# Substitutions in a nanobody against an iron-containing redox enzyme family protein

The surface this nanobody covers is mostly helical, with neighbouring loops, and mixes charged side chains with hydrophobic patches. It belongs to a bacterial protein of the iron-containing redox enzyme family, possibly a single domain of it. Every structure and binding outcome here comes from computation rather than experiment.

Target sequence: MTRIELQYKLVLSRKGENMALTEVFMTADELAKMTPEEFVDQIRHECMKPGRGMHNHPFVTGLEAGTITIPQLQLFTEQFYLHISKMLPWIGAIYVRCPHEEVRTALVKNLAEECTGYETQTDAHPELLLQFAQALGSDTDAIKASEQRPAGRRVTDYFEFMGLCREWYVPLSAIGIGLESFVPETFTRMVAAFKDNYGMSDEDVIFWTMHILADQDHGDEGIEMVENYAITGEARKAVFDGTVETSRLFHDLWMIYEQA

Starting nanobody: EVQLQESGGGLVQAGGSLRLSCAASGSDISTKIAGWYRQAPGKQREVVAVIYVDSSTNYVDSVKGRFTISRDNAKNTVYLQMNSLKPEDTAVYYCNVRKLFNRGDEEWGKGTLVTVSS

A model of the two together, with the target as the first chain:
Amino acid sequence: MTRIELQYKLVLSRKGENMALTEVFMTADELAKMTPEEFVDQIRHECMKPGRGMHNHPFVTGLEAGTITIPQLQLFTEQFYLHISKMLPWIGAIYVRCPHEEVRTALVKNLAEECTGYETQTDAHPELLLQFAQALGSDTDAIKASEQRPAGRRVTDYFEFMGLCREWYVPLSAIGIGLESFVPETFTRMVAAFKDNYGMSDEDVIFWTMHILADQDHGDEGIEMVENYAITGEARKAVFDGTVETSRLFHDLWMIYEQA
Amino acid sequence: EVQLQESGGGLVQAGGSLRLSCAASGSDISTKIAGWYRQAPGKQREVVAVIYVDSSTNYVDSVKGRFTISRDNAKNTVYLQMNSLKPEDTAVYYCNVRKLFNRGDEEWGKGTLVTVSS
Repeated sequence: MTRIELQYKLVLSRKGENMALTEVFMTADELAKMTPEEFVDQIRHECMKPGRGMHNHPFVTGLEAGTITIPQLQLFTEQFYLHISKMLPWIGAIYVRCPHEEVRTALVKNLAEECTGYETQTDAHPELLLQFAQALGSDTDAIKASEQRPAGRRVTDYFEFMGLCREWYVPLSAIGIGLESFVPETFTRMVAAFKDNYGMSDEDVIFWTMHILADQDHGDEGIEMVENYAITGEARKAVFDGTVETSRLFHDLWMIYEQA
Repeated sequence: EVQLQESGGGLVQAGGSLRLSCAASGSDISTKIAGWYRQAPGKQREVVAVIYVDSSTNYVDSVKGRFTISRDNAKNTVYLQMNSLKPEDTAVYYCNVRKLFNRGDEEWGKGTLVTVSS
């Protein structure tokens, strides 16, 4: 089977229509020829396309237009909480598998902040998201007892796959480049919409405002890790495929709001 | 004053060998990521080889098996042994040291020219 046979296209439609993805296939040789900066830019370019990641996600534009209903926002928040809660142990698993102390140090600082809020003098970050849910009128005990929907489970399953079958820098890139590097811009837009269109206070949105600053650093750190450690064509191929696929699966997680 | 000083460049015939050296002063390379980069005429600078704090190494595909990065922490010096040189290896070679997540600590050498004649 040739590499070309693995490549296909999905047609992306404009708002309010079928969402389709353009599948991308790049060879290890093509990726190896790029500078580190070009390689990271290529990943981010793919993650910015419709149907991937959080950049210009229909949920975000819907919040800005005021068209997301409270039940939709409640379901989104529930399923995002479950995602965050299941991802924290995977940061710990990356720590165990990474042989480089400088990377491990960054991972433990990230995990400690997410789990405790110690550095920022806040509650643990999953608890901050439950505070947002409570401001929406959600039952936070019901959220904690809720079941992950299939789109969220697919993200969790993919991280389990990468954790078992890929080098440590692959899931790290998926988190840092594919997700966290887009958080400052995206969450800035969402905070503005929460306040302007949903009447929420500064206290209600602490989860989001906290991550604007924190994930600028984490995204930059993820970029630096990939630039320094994924320098062969084989490593870049694994990073590229894992990060782009994670961005697609994450997009579907955020689309769960439509099921409300 | 002088922070990274490359040496060992020059003209060599295809198939030949060169050993580049990068002597550091004012910076302890044992605690940093060190690397060799190259820039051919009309091209962007590209990574060639990296040596990490734990002394593990990594190489771009085009030089794997031919080039060896090493360091001597006692001499605060990084080396690049280049064997089986090809005309495509012709470039200015730069030494770099950096501490991960600390951009103000990145240092570059001024470069040393390697010319591989066919």

Numbering is sequential along each chain, with no antibody scheme. The binder's CDR3 lies against the target helices carrying V103 and M225, while CDR2 and the framework meet the region from target N228 to G233. Substitutions are always in the binder, and the starting design is the first running best.

## Trial 1: N58->L/L100->V

Binder N58, in CDR2, hydrogen-bonds to the backbone of target Y229 and rests against I231. Binder L100, in CDR3, contacts target E102, V103 and Y229.

According to the prediction, this variant binds worse than the running best. It has no reliable pose, so new contacts cannot be read. Leucine cannot make asparagine's hydrogen bond and valine has less reach than leucine, so either change could be responsible.

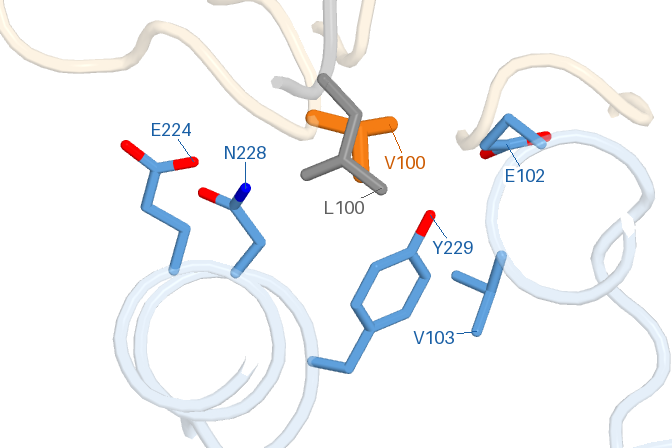
L100->V near target E102, V103 and Y229, with the old side chain gray, the new one orange and target residues blue. In every panel, a dashed line is a polar contact in that particular model; only those that persist from model to model count as bonds in the text.

## Trial 2: Y52->W/L100->I

Binder Y52, in CDR2, lies against target H100, N228 and Y229 and hydrogen-bonds to the N228 backbone. L100 sits by target E102, V103 and Y229.

Predicted binding goes down sharply with this pair, and no trustworthy pose emerges. The wider ring or isoleucine's branch near the backbone may spoil the fit.

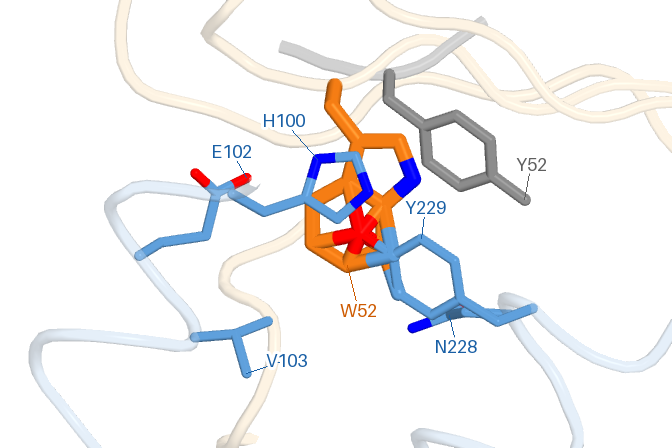
Y52->W near target H100, N228 and Y229.

## Trial 3: L100->R

L100, which touches target E102, V103 and Y229, changes alone.

In the model, L100->R renders the binder far less sticky toward the target, leaving its placement uncertain. Despite the nearby glutamate, this site probably suits a compact hydrophobic group better than a long, charged one.

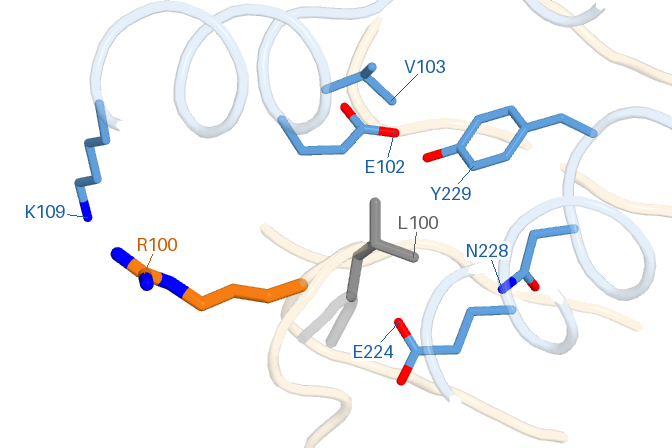
L100->R near target E102, V103 and Y229.

## Trial 4: N58->S/F101->W

N58 bonds to the target Y229 backbone. Binder F101, in CDR3, lies across target A106, E221, E224 and M225, and its backbone hydrogen-bonds to E224.

Put simply, the pair is predicted to make the binder stick much less tightly. No dependable pose results. Tryptophan may be too large for the space between the helices, or serine too short for the bond.

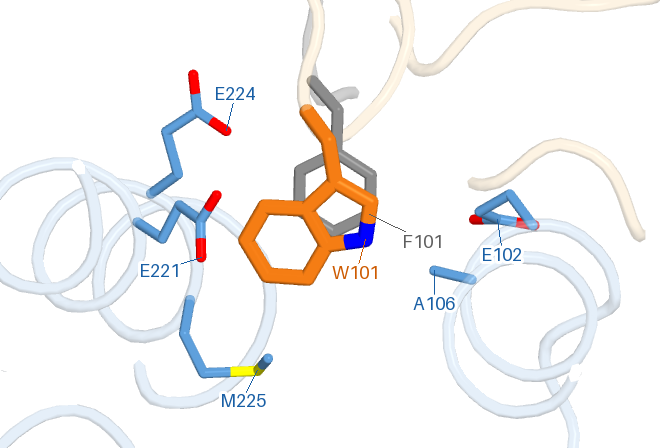
F101->W near target A106, E221, E224 and M225.

## Trial 5: N58->G/R98->K

N58 contacts target Y229 and I231, while binder R98, in CDR3, only grazes target N228.

In this model, the pair appears to leave the binder no better or worse at binding, and it is not kept. G58 loses the hydrogen bond and just brushes I231, whereas K98 gains a hydrogen bond to N228. The loss and gain may cancel, and the bond from position 58 appears dispensable here.

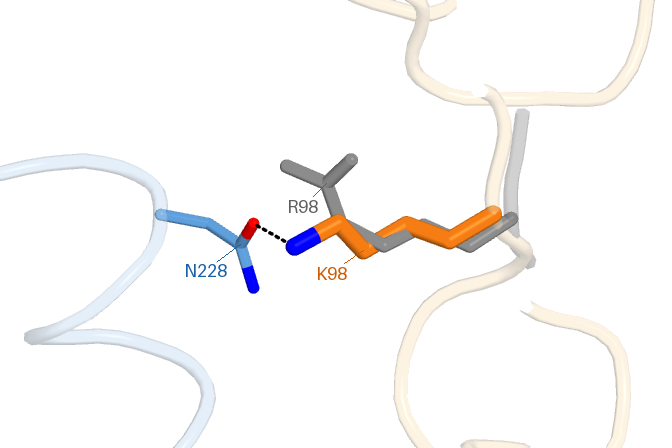
R98->K beside target N228.

## Trial 6: Y59->E/R98->D

Binder Y59, in CDR2, lightly touches target I231 and T232, as R98 does target N228.

Once both are replaced, the binder is expected to grip far more loosely than the running best. It cannot be placed with confidence. Added negative charge near target E224 and E227 is a plausible cause, though neither substitution is isolated.

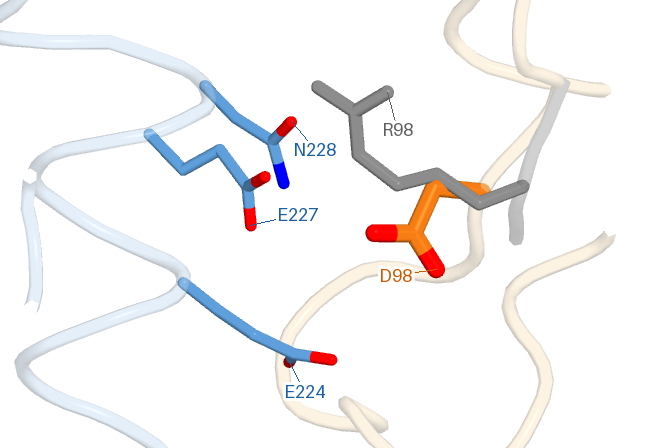
R98->D near target E224, E227 and N228.

## Trial 7: Y52->W

This time Y52 changes alone, at its site against target H100, N228 and Y229.

According to the prediction, the variant binds far worse than the running best, again without a reliable pose. Tryptophan is thus enough to account for trial 2, leaving isoleucine's effect unknown. It probably cannot reproduce tyrosine's fit and its bond to the N228 backbone.

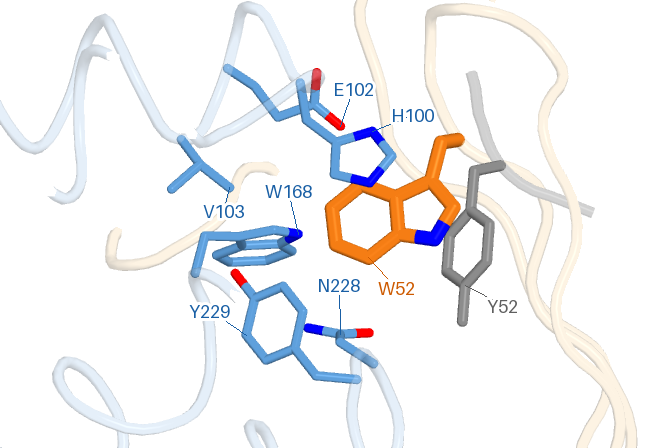
Y52->W among target H100, V103, W168, N228 and Y229.

## Trial 8: V53->K

Binder V53, in CDR2, makes only glancing contact with target E102.

Predicted binding stays about level, and the running best stands. K53 skims target E101 and E102 without forming a salt bridge. Binder D54 gains a hydrogen bond to target H100, while L100 loses its packing against target Y229. An acidic neighbour alone seems insufficient to reward a lysine.

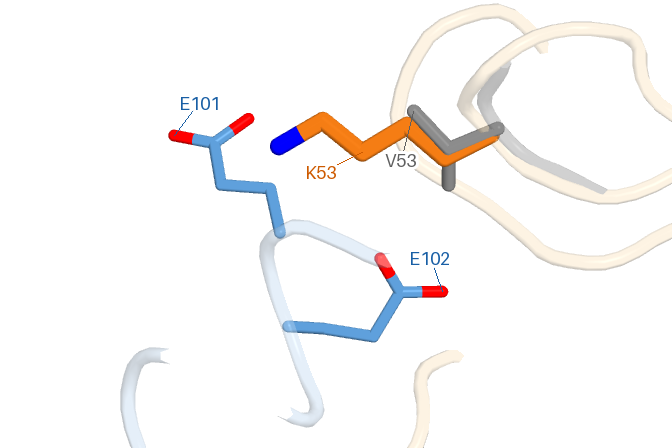
V53->K beside target E101 and E102.

## Trial 9: R98->S/L100->W

R98 brushes target N228, and L100 nestles against target E102, V103 and Y229.

These substitutions render the modelled binder far less sticky, with no credible pose. Tryptophan may crowd the leucine site, but the loss of length and charge at 98 could also matter.

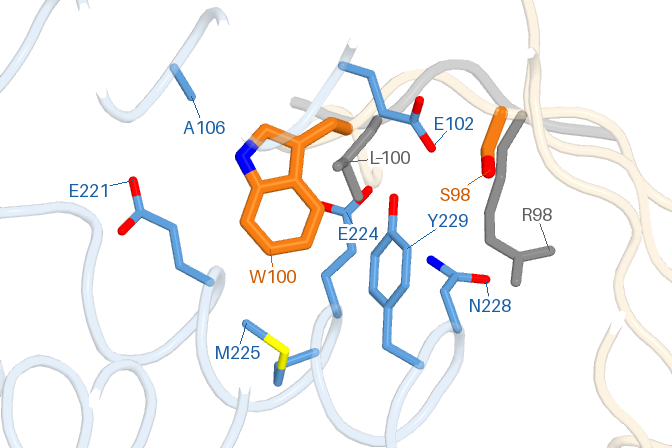
L100->W and R98->S near target E102, M225, N228 and Y229.

## Trial 10: Y52->F/R98->S

Y52 hydrogen-bonds to the backbone of target N228, a residue that R98 only just reaches.

Put simply, the pair makes this binder stick much less tightly in the prediction, and its pose is unresolved. Phenylalanine lacks the hydroxyl that presumably makes the bond. However, R98->S also appears in trial 9, so the hydroxyl cannot be singled out.

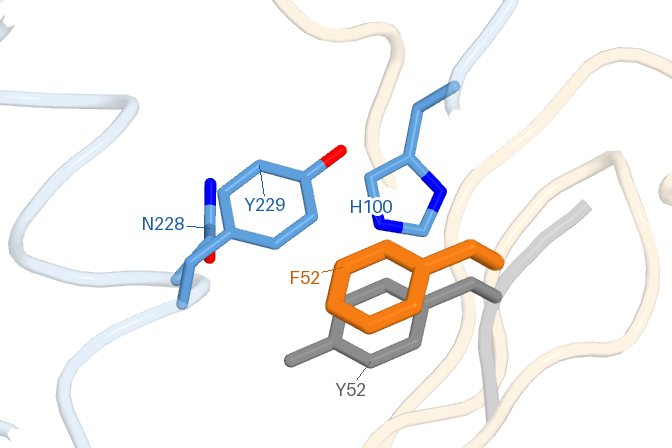
Y52->F near target H100, N228 and Y229.

## Trial 11: V53->L/N58->I

V53 grazes target E102, while N58 bonds to the target Y229 backbone and leans on I231.

In this model, the pair appears to leave the binder far worse at binding, with no settled pose. Since glycine at 58 is tolerated alongside K98, awkward bulk may matter more than the lost bond. L53 could also contribute.

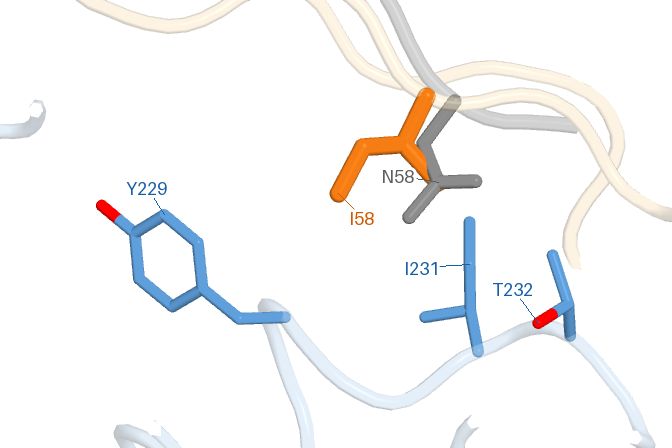
N58->I near target Y229, I231 and T232.

## Trial 12: R98->K/R103->N

Both binder arginines are in CDR3 and make marginal contacts, R98 with target N228 and R103 with target E224.

Once these substitutions are made, the binder is predicted to grip more tightly, and it becomes the running best. K98 hydrogen-bonds to N228, N103 has no lasting target contact, and L100 stops packing against target E102. The lysine bond from trial 5, now with N58 retained, is a plausible reason, but N103 may share the credit.

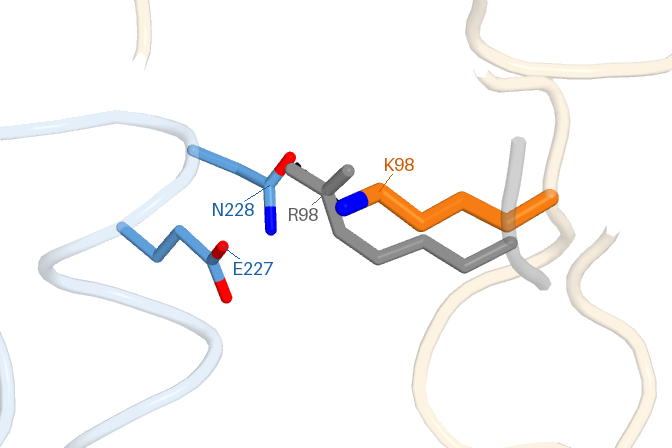
R98->K beside target E227 and N228.

## Trial 13: G104->K

Binder G104, in CDR3, has no side chain and no steady contact with the target.

According to the prediction, this variant binds better than the running best and replaces it. K104 forms a salt bridge with target E224. Binder Y37 and N102 gain hydrogen bonds to target E227 and K109 respectively, while F101 loses its backbone bond to E224. The gain probably comes from a positive charge placed where it can pair with a glutamate.

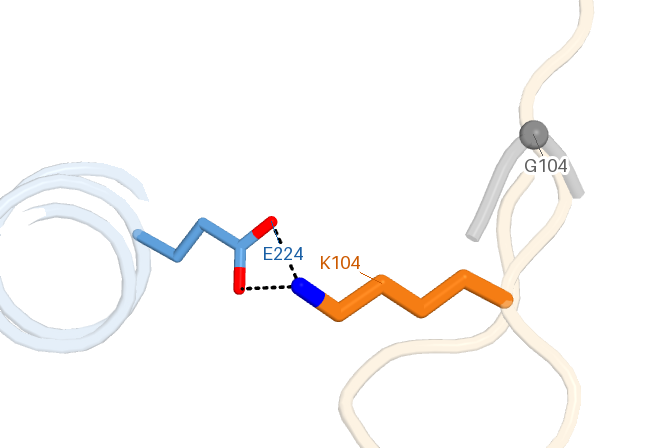
G104->K beside target E224, with the old binder laid onto the new pose.

## Trial 14: V50->Y/F101->Y

Binder V50, in CDR2, lightly touches target N228 and I231. F101 now rests on target E102, V103 and A106.

Predicted binding goes down steeply, so neither substitution is kept. Y50 lies against N228 and I231 and bonds to the target E227 backbone. Y101 contacts target A106, E221, E224 and M225, with a backbone bond to E224.

Elsewhere, binder V60 gains target I231, L100 trades N228 for E102 and V103, and Y37 loses E227. These contacts do not explain the drop, although burying a hydroxyl could be costly.

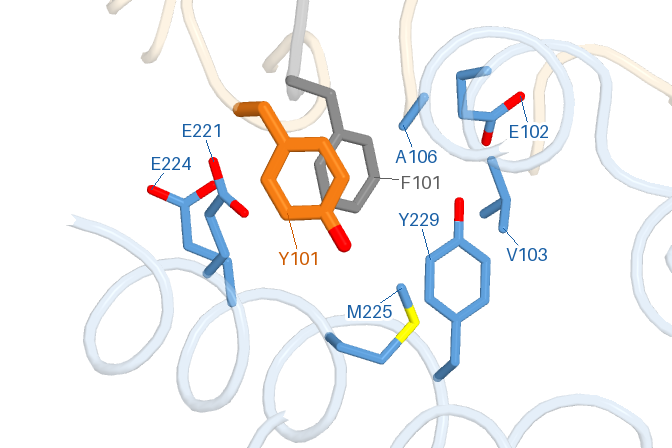
F101->Y near target A106, E221, E224 and M225.

## Trial 15: D54->N/N102->D

Binder D54, in CDR2, skims target P99 and H100. Binder N102, in CDR3, hydrogen-bonds to target K109.

The pair renders the binder stickier in the model and is carried forward. N54 hydrogen-bonds to H100 and the P99 backbone, while D102 forms a salt bridge with K109 despite lying near the like charge of target E221. F101 gains packing against target M225, and Y37 loses target E227.

Asparagine can donate a hydrogen bond to a backbone carbonyl, which charged aspartate cannot, and aspartate complements lysine. Either change, or both, may explain the gain.

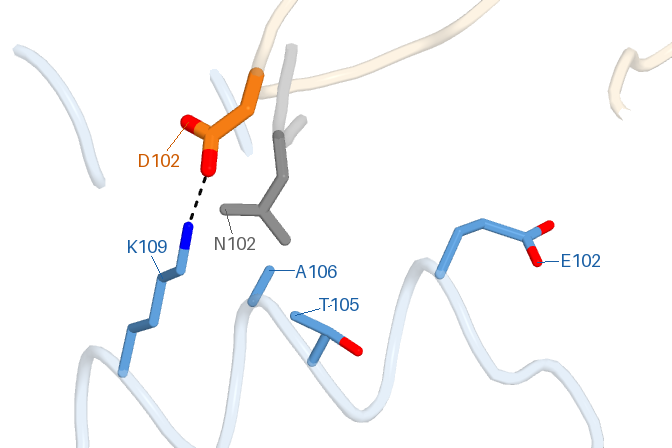
N102->D near target A106 and K109.

## Trial 16: V50->F

V50 now just brushes target I231.

Put simply, V50->F is predicted to make the binder stick about as before, and it is not kept. F50 packs against target N228 and I231, binder V60 gains I231, and D102 is no longer close to target E221. A ring evidently fits without a clear benefit. This suggests that trial 14 suffers from the hydroxyl at 50 or from Y101, though the background differs.

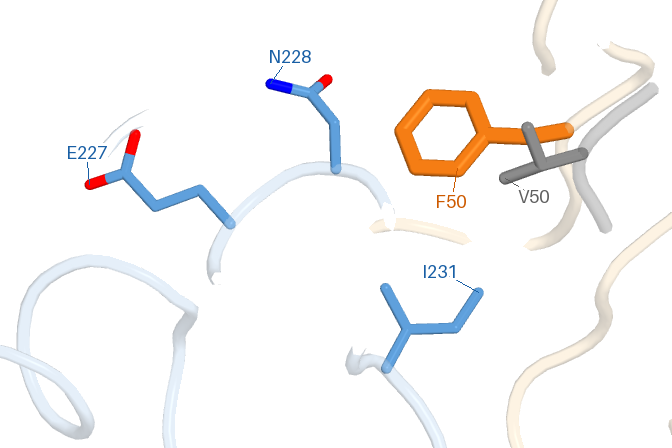
V50->F near target E227, N228 and I231.

## What the predictions favor

The best design overall comes from trial 15 and carries D54->N/R98->K/N102->D/R103->N/G104->K. It is predicted to bind far better than the start, with moderate confidence in its interface.

Final nanobody: EVQLQESGGGLVQAGGSLRLSCAASGSDISTKIAGWYRQAPGKQREVVAVIYVNSSTNYVDSVKGRFTISRDNAKNTVYLQMNSLKPEDTAVYYCNVKKLFDNKDEEWGKGTLVTVSS

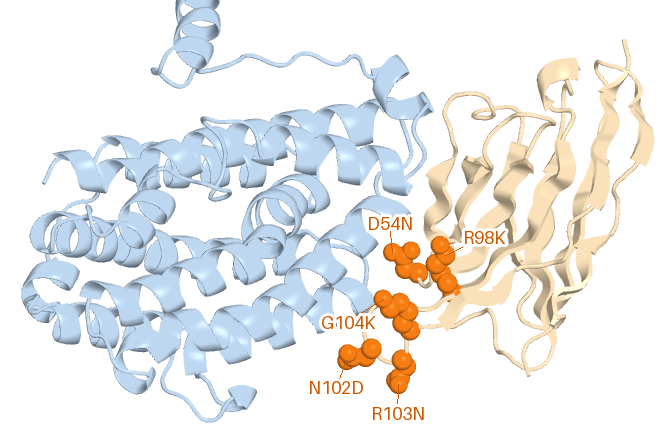
The final complex, with the target pale blue, the binder pale orange and side chains that differ from the start as orange spheres.

The predictions favor keeping the binder's central side chains. Y52 lies against target H100 and Y229 and bonds to the N228 backbone, L100 rests on N228 and Y229, and F101 spans the helices at V103, A106 and M225. Binder N58 bonds to the Y229 backbone. Framework residues Q44, V47 and D61 meet target T35, I231 and T232/G233 respectively, though they are untested.

Around this centre, the predictions favor polar groups with a definite partner. K104, paired with target E224, is the only gain isolated by a single substitution. K98 for target N228, N54 for P99 and H100, and D102 for K109 each arrive with another change, as does the non-contacting N103.

The clearest things to avoid are tryptophan at binder position 52 and arginine at 100. Larger rings at 101, serine or aspartate at 98, and leucine, isoleucine or serine at 58 are suspect, but only from combined substitutions. Lysine at 53 and phenylalanine at 50 bring no clear predicted gain.